# A nanobody against an ABM domain-containing protein, round by round

The target is an ABM domain-containing protein from an Acidimicrobiales bacterium.

Target sequence: MTVTITIAFEAGEGCRDELVDAMIGVIPDTQAFEGCENIRFVESVDQPGSLLLVEDWASIEHYQRYKAWRAESGTSVLSKGLVKGTPETQVFNPLL

Starting nanobody sequence: QVQLQESGGGLVQAGGSLRLSCAASGNITSKWDYGWYRQAPGKEREFVAGIDPRGTHYADSVKGRFTISRDNAKNTVYLQMNSLKPEDTAVYYCAADEGGDFDIYWGQGTQVTVSS

Backbone model:
């Protein structure tokens, strides 16, 4: 059963452009991973630096395998100080 | 789940040194991203240093004075802080990124106070 994943996060002070560039560099590996059906990467109109990933996966199991793979390779976003606070991940069943 | 516990904070005079430790528990691998962040009273949390499989990263304000390292056998990340200044006074937080999808864990913090 297809699932939708959202990840909301905030760029660190002065880090918006670098964070966006870093995510653009990382997302192709996610898009190529088995079971990834769609990714959108968007920014709030009212709050620059407030970012959202919206991902569709073929199943929760495909997403979980991706997470395990990503944990091995890392994204460097935390270790480069590009985000503030804790990103918030949610999992949705599609209704439409 | 992963838990992070910082230690090694305290009171030190300007020019002194401290070594912070961040002990990680749970299923942590050497390939995770780690960071040290700090928050002074009335200020936002700011990046200090990070380590990932490709190397280390430092805020400009600490370059040449602080060194991040890790001991994979002990599941521990360190921050060696030398030539400390009063402006380094803050609560220091350890962070780790699990799951490759911004599943960030934070420790509870350790206070560092640098007196002039």

The structures and binding outcomes below were all computed, not measured, and experiments could disagree with them.

## CDR3, with CDR1 and CDR2 alongside

Round 1 combined P53R in CDR2 with D97W and D101T in CDR3. P53 had made only slight contact with target S73, D97 had rested on L78, and D101 had lain against K67. The outcome for binding was predicted to be an improvement, so all three mutations were carried forward. R53 now hydrogen-bonded to the backbone of target E72 and S73, and W97 covered L78 and S79, while T101 made only light contact. The larger, more polar reach of R53 and the broad ring of W97 may both have helped, but the round cannot separate them.

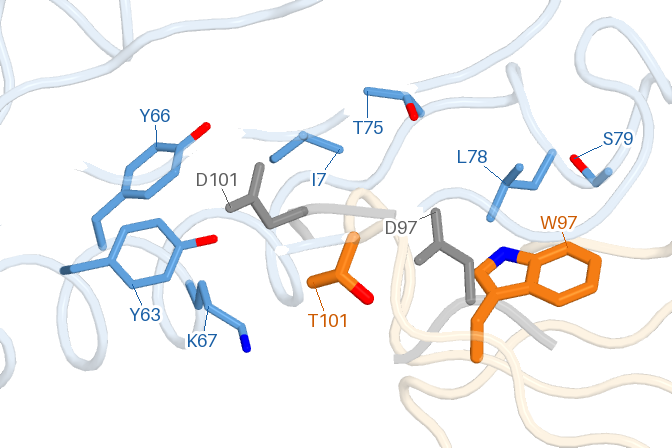
Close-up of D101T and D97W with target residues I7, Y63, Y66, K67, T75, L78 and S79; the old side chains are gray, the new ones orange and the target's residues blue. In every panel, a dashed line is a polar contact in that particular model; the description keeps to bonds found in a majority of the models.

Round 2 tested D33E in CDR1, I51L in CDR2 and W97I in CDR3. D33 had brushed target T75, I51 had lightly met S79, and W97 had covered L78 and S79. The triple variant's affinity was predicted to be lower than that of the working design, which stayed unchanged. E33 gained hydrogen bonds to target S76 and S79, and I97 still reached L78 and S79. The contacts at the mutated sites therefore do not explain the decline.

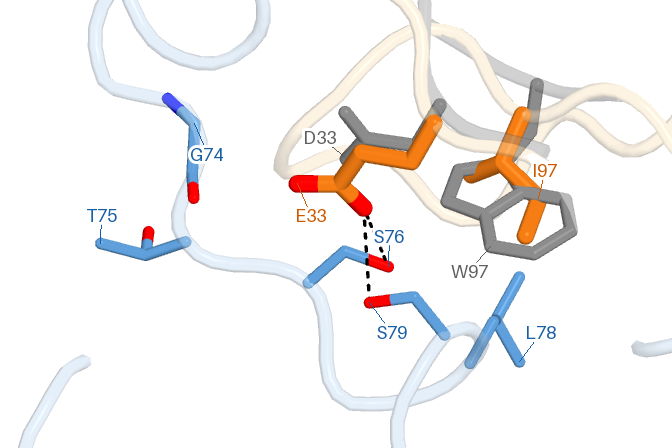
Close-up of W97I and D33E with target residues G74, T75, S76, L78 and S79.

Round 3 tested W97F, E98F and F102L, all in CDR3. W97 had covered target L78 and S79, E98 had grazed A71, and F102 had sat among I7, M23, V77, L78 and P87. Per the model, the combination probably lowered affinity for the target, and it was dropped. F97 and F98 kept or widened their contacts, but L102 lost M23 and V77 while gaining F9. The loss of an aromatic ring at 102 may have contributed.

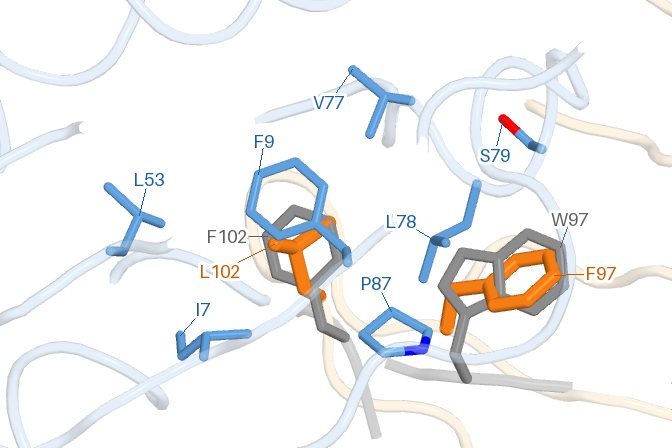
Close-up of F102L and W97F with target residues I7, F9, L53, V77, L78, S79 and P87.

## CDR2 and the 99–104 stretch of CDR3

Round 4 tested D52E in CDR2 with G99I and D103N in CDR3. D52 had hydrogen-bonded to target S76 and S79, G99 had lightly met R70, A71, G74 and T75, and D103 had formed a salt bridge with K67. Regarding the target, this variant was predicted to be a worse binder than the working design, which was kept. E52 held its bond to S79 but not the one to S76, and I99 settled against A71. N103, being uncharged, could not keep the salt bridge, a plausible part of the cost.

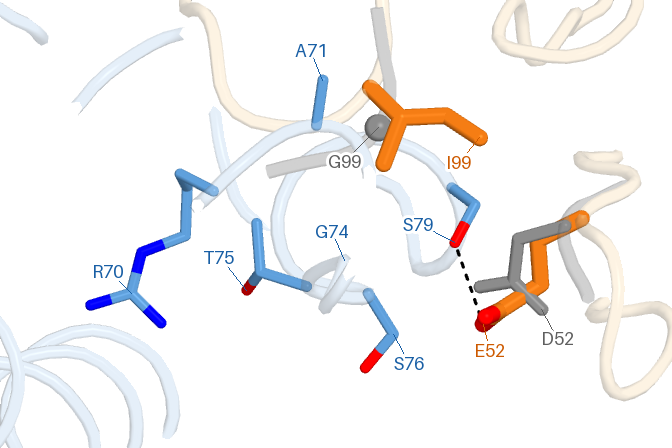
Close-up of D52E and G99I with target residues R70, A71, G74, T75, S76 and S79.

Round 5 tested G50S and H57Y in CDR2 and G100R in CDR3. G50 had only brushed target S79, H57 had lain over S79 and K80, and G100 had lightly touched R70, G74 and T75. The outcome for binding was predicted to be a decline, and none of the mutations was kept. S50 gained a hydrogen bond to the backbone of S79, Y57 lost K80, and R100 spread across W69 to S76 with several hydrogen bonds. It also placed its positive charge near that of target R70, which may have offset those gains.

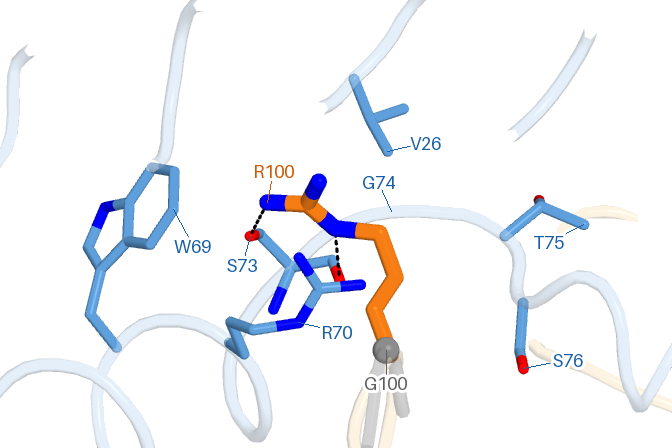
Close-up of G100R with target residues V26, W69, R70, S73, G74, T75 and S76.

Round 6 tested H57T in CDR2 with T101Q and F102V in CDR3. H57 had covered target S79 and K80, T101 had lightly met K67 and L78, and F102 had filled the space among I7, M23, V77, L78 and P87. The variant's affinity was predicted to be far lower than that of the working design, which stood. Q101 gained a hydrogen bond to the backbone of K67, but V102 kept only F9 and P87. Its smaller side chain probably left much of that hydrophobic surface uncovered.

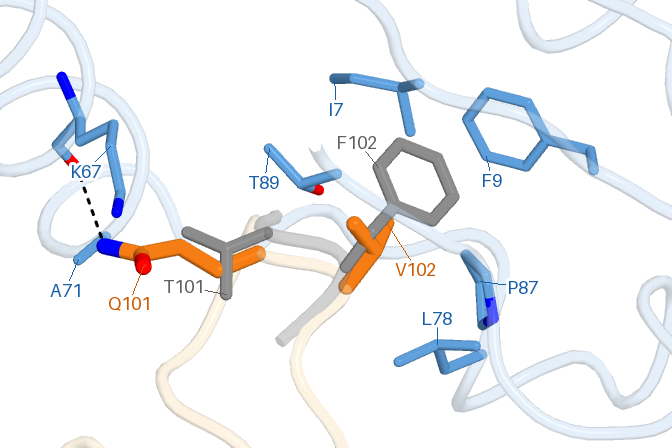
Close-up of F102V and T101Q with target residues I7, F9, K67, A71, L78, P87 and T89.

Round 7 tested I51V in CDR2 with G99I and D103K in CDR3. I51 had made slight contact with target S79, G99 had skimmed R70, A71, G74 and T75, and D103 had paired with K67. Per the model, the combination probably lowered affinity for the target by a large margin, and it was rejected. V51 behaved like I51, and I99 lay against A71. K103 had no lasting contact, as expected when a second positive charge replaces the partner of K67.

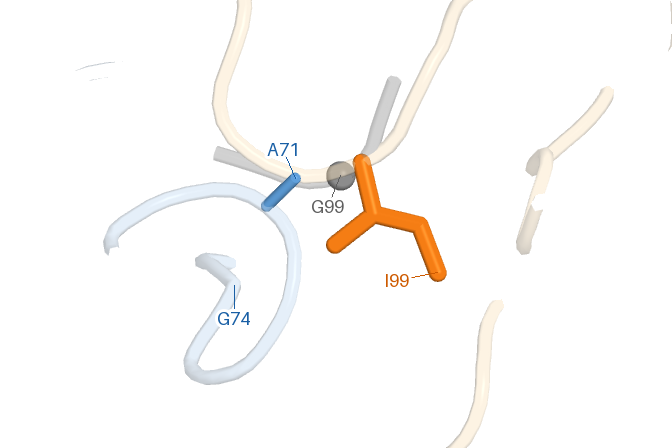
Close-up of G99I with target residues A71 and G74.

Round 8 tested I51P in CDR2 with G99V and F102L in CDR3. I51 had only brushed target S79, G99 had lightly met the R70 to T75 region, and F102 had covered I7, M23, V77, L78 and P87. Regarding the target, this variant was predicted to be a far worse binder than the working design, which was retained. The model could not place it reliably on the target, so its contacts offer no explanation.

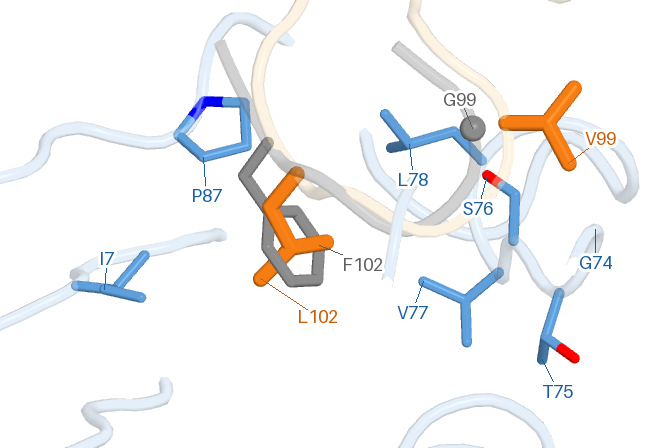
Close-up of F102L and G99V with target residues I7, G74, T75, S76, V77, L78 and P87.

Round 9 tested G99Y, F102L and I104P in CDR3. G99 had made light contact with target R70, A71, G74 and T75, F102 had covered I7, M23, V77, L78 and P87, and I104 had rested on L78 and P87. The outcome for binding was predicted to be a large decline, and nothing was carried forward. Y99 gained a hydrogen bond to the backbone of G74, and P104 kept its neighbors. L102 again lost M23 and V77, perhaps one part of the cost.

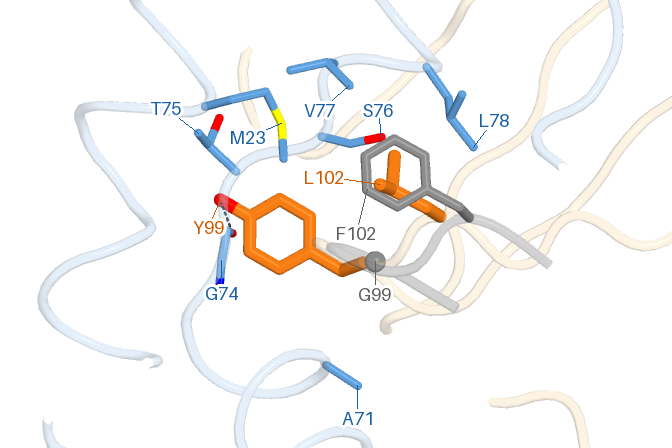
Close-up of F102L and G99Y with target residues M23, A71, G74, T75, S76, V77 and L78.

## Positions 57, 97–99 and 102–104

Round 10 combined H57N in CDR2 with W97E and I104F in CDR3. H57 had covered target S79 and K80, W97 had covered L78 and S79, and I104 had rested on L78 and P87. The variant's affinity was predicted to be higher than that of the working design, and all three mutations were carried forward. N57 hydrogen-bonded to the backbone of S79, E97 to S76 and to the backbone of V77 and L78, and F104 spread over V77, L78, V83, T86 and P87. New polar bonds and a larger aromatic surface probably worked together.

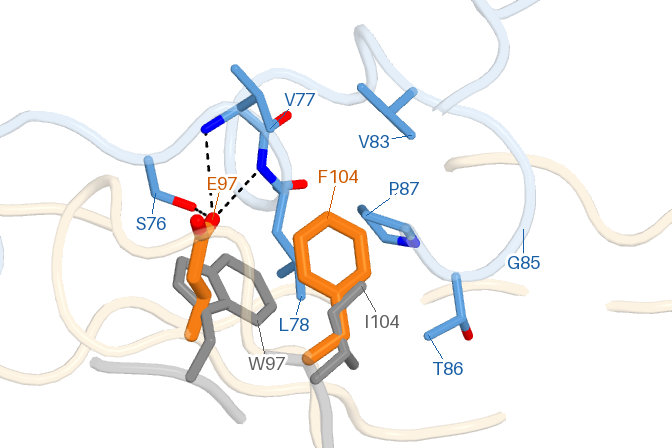
Close-up of I104F and W97E with target residues S76, V77, L78, V83, G85, T86 and P87.

Round 11 tested A95V, E98L and F102Y in CDR3. A95 had rested on target L78, E98 on A71, and F102 on I7, F9, M23, V77 and P87. Per the model, the combination probably did not alter affinity for the target, and the working design stayed as it was. All three residues kept their earlier neighbors, and Y102 added a hydrogen bond to R70. Elsewhere, D52 lost a salt bridge with K80, which may have balanced that gain.

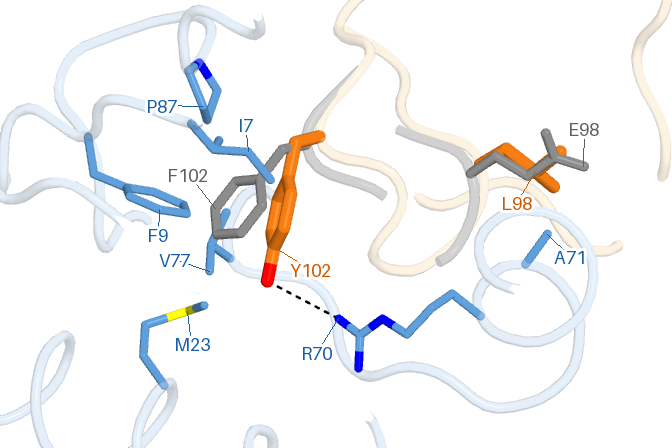
Close-up of F102Y and E98L with target residues I7, F9, M23, R70, A71, V77 and P87.

Round 12 tested N57L in CDR2 with F102N and F104I in CDR3. N57 had bonded to the backbone of target S79, F102 had covered I7, F9, M23, V77 and P87, and F104 had covered V77, L78, V83, T86 and P87. Regarding the target, this variant was predicted to be a far worse binder than the working design, which was kept. L57 lost its hydrogen bond, N102 kept only F9 and P87, and I104 lost V77 and V83. A polar side chain at 102 probably suited this hydrophobic patch poorly.

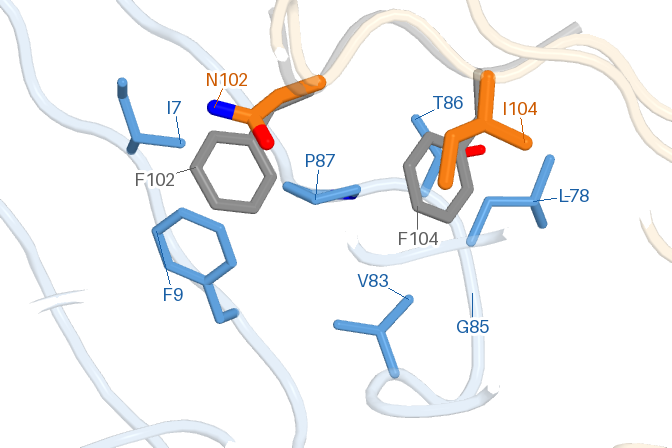
Close-up of F104I and F102N with target residues I7, F9, L78, V83, G85, T86 and P87.

Round 13 tested R53L in CDR2 with G99N and D103H in CDR3. R53 had hydrogen-bonded to the backbone of target A71 and E72, G99 had skimmed the R70 to S76 region, and D103 had paired with K67. The outcome for binding was predicted to be a large decline, and the mutations were discarded. N99 gained hydrogen bonds to the backbone of G74 and S76, but L53 and H103 held no lasting contact. Losing the polar and charged partners at 53 and 103 may have outweighed the gain.

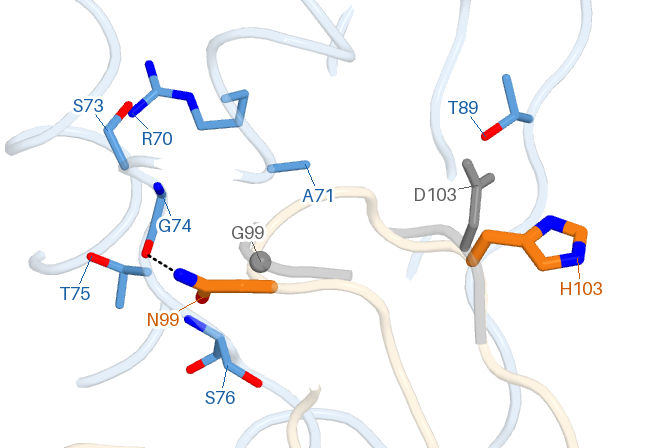
Close-up of G99N and D103H with target residues R70, A71, S73, G74, T75, S76 and T89.

## Positions 95, 102 and 104, with their neighbors

Round 14 tested A95L, F102I and F104H in CDR3. A95 had rested on target L78, F102 had covered I7, F9, M23, V77 and P87, and F104 had covered V77, L78, V83, T86 and P87. The variant's affinity was predicted to be far lower than that of the working design, which remained in place. L95 kept L78, I102 lost V77, and H104 lost V77 and V83. Less hydrophobic cover at 102 and 104 may account for part of the drop.

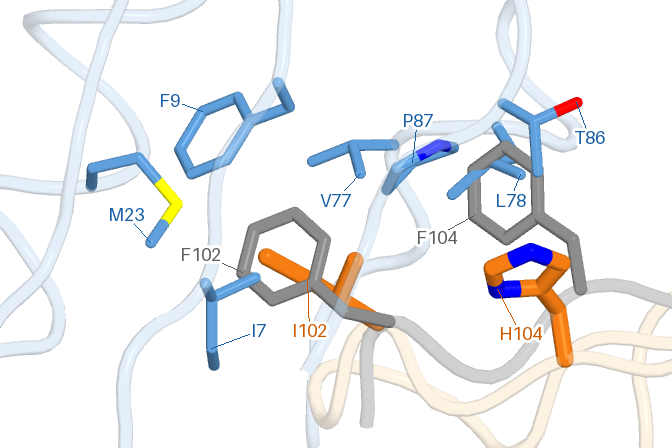
Close-up of F102I and F104H with target residues I7, F9, M23, V77, L78, T86 and P87.

Round 15 tested G50S in CDR2 with E98W and F104L in CDR3. G50 had only brushed target S79, E98 had rested on A71, and F104 had covered V77, L78, V83, T86 and P87. Per the model, the combination probably lowered affinity for the target by a large margin, and it was not adopted. No dependable placement emerged, so the contacts cannot say why.

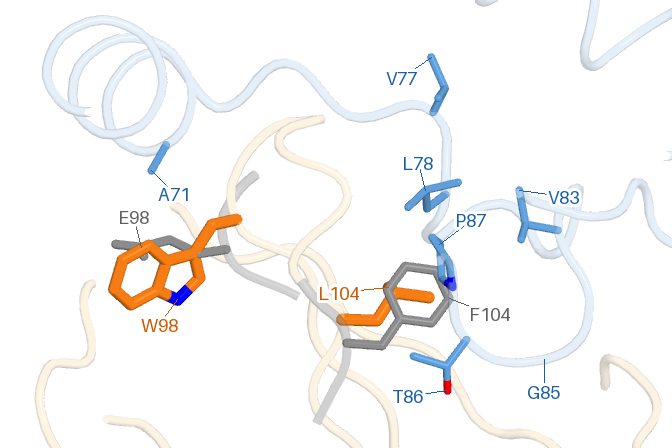
Close-up of F104L and E98W with target residues A71, V77, L78, V83, G85, T86 and P87.

Round 16 tested A95K, F102L and F104G in CDR3, where A95 had met target L78 and the two phenylalanines had covered the surface from I7 to P87. Regarding the target, this variant was predicted to be a far worse binder than the working design, which was left unchanged. Its placement was again unreliable. Removing the whole side chain at 104 would be expected to cost hydrophobic contact, but the model does not show this directly.

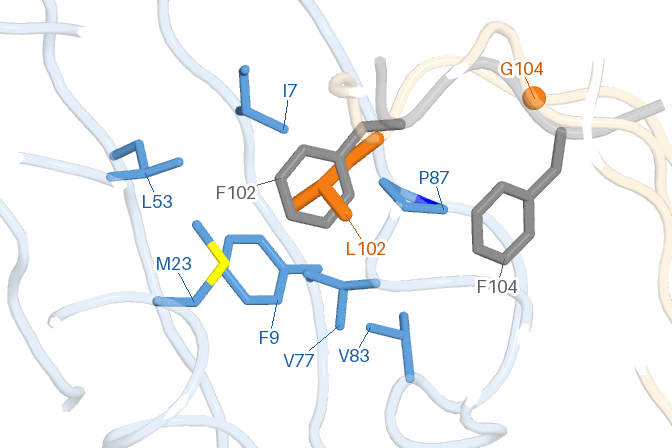
Close-up of F102L and F104G with target residues I7, F9, M23, L53, V77, V83 and P87.

Round 17 tested D33L in CDR1 with A95L and F102S in CDR3. D33 had lain against target S76, A95 against L78, and F102 against I7, F9, M23, V77 and P87. The outcome for binding was predicted to be a large decline, and the variant was set aside. L33 shifted to G74 and T75, and L95 kept L78, but S102 had no lasting contact. The small, polar serine probably left the hydrophobic patch uncovered.

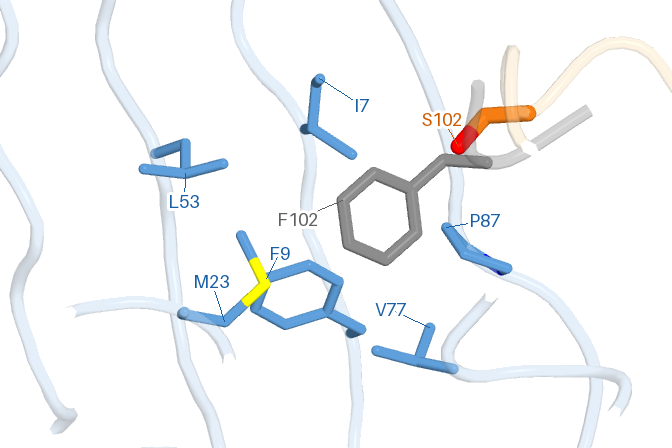
Close-up of F102S with target residues I7, F9, M23, L53, V77 and P87.

## Positions 34, 54 and 100

Round 18 combined Y34H in CDR1, R54D in CDR2 and G100M in CDR3. Y34 had lightly met target L78 and S79, R54 had rested on T75, and G100 had brushed R70, G74, T75 and S76. The variant's affinity was predicted to be higher than that of the working design, and all three mutations were adopted. H34 touched the same residues as before, D54 formed a salt bridge with K80, and M100 reached V26 and G74. The opposite charge at 54 and the hydrophobic side chain at 100 are both plausible contributors.

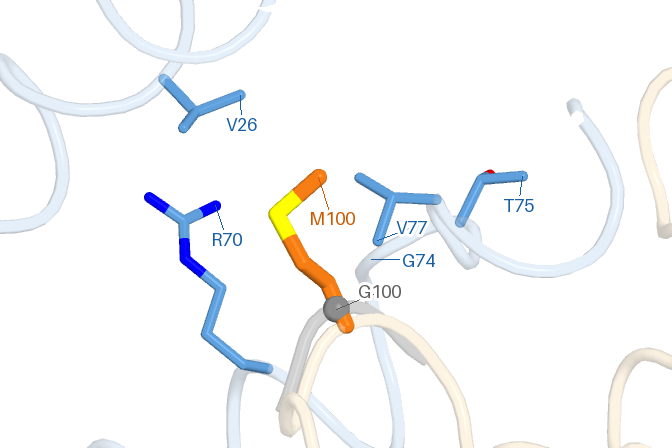
Close-up of G100M with target residues V26, R70, G74, T75 and V77.

## The final design

The round 18 design was the best overall, and its predicted binding was far better than that of the start. It carries Y34H, P53R, R54D, H57N, D97E, G100M, D101T and I104F.

Final nanobody sequence: QVQLQESGGGLVQAGGSLRLSCAASGNITSKWDHGWYRQAPGKEREFVAGIDRDGTNYADSVKGRFTISRDNAKNTVYLQMNSLKPEDTAVYYCAAEEGMTFDFYWGQGTQVTVSS

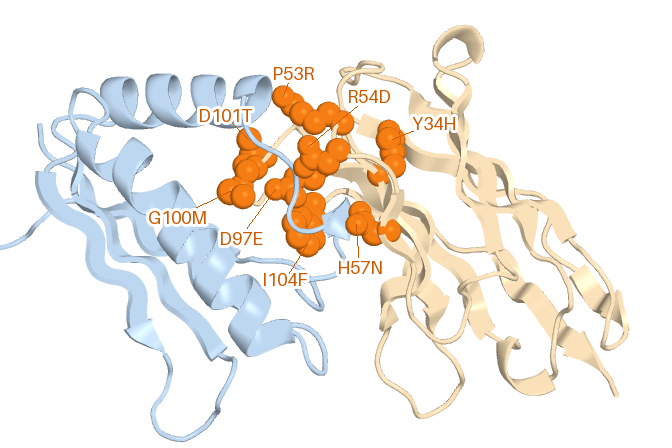
The whole final complex, with the target pale blue, the binder pale orange and the side chains that differ from the start shown as orange spheres.

## What this target wants from a binder

The predictions favor an aromatic side chain at binder position 102, set against target I7, F9, M23, V77 and P87. Tyrosine held level there, while every round with leucine, isoleucine, valine, asparagine or serine declined. Phenylalanine is also favored at 104, over V77, L78, V83, T86 and P87, since every later replacement came with a large predicted loss. Other mutations were present each time, so these lessons are strong patterns, not isolated effects.

Charge matters around the target's lysines. An acid at 103 pairs with K67, and rounds that put asparagine, lysine or histidine there all fared worse. An acid at 54 can pair with K80. Hydrogen-bonding side chains appear to suit 53, 57 and 97, where arginine, asparagine and glutamate reach the target's backbone, although each arrived alongside other mutations.

The predictions give reason to avoid side chains at 99, where isoleucine, valine, tyrosine and asparagine all came with declines, and arginine at 100, close to target R70. Methionine at 100 looks more suitable. A small residue is the safer choice at 95: valine was tolerated in a neutral round, but leucine and lysine appeared only in much worse ones.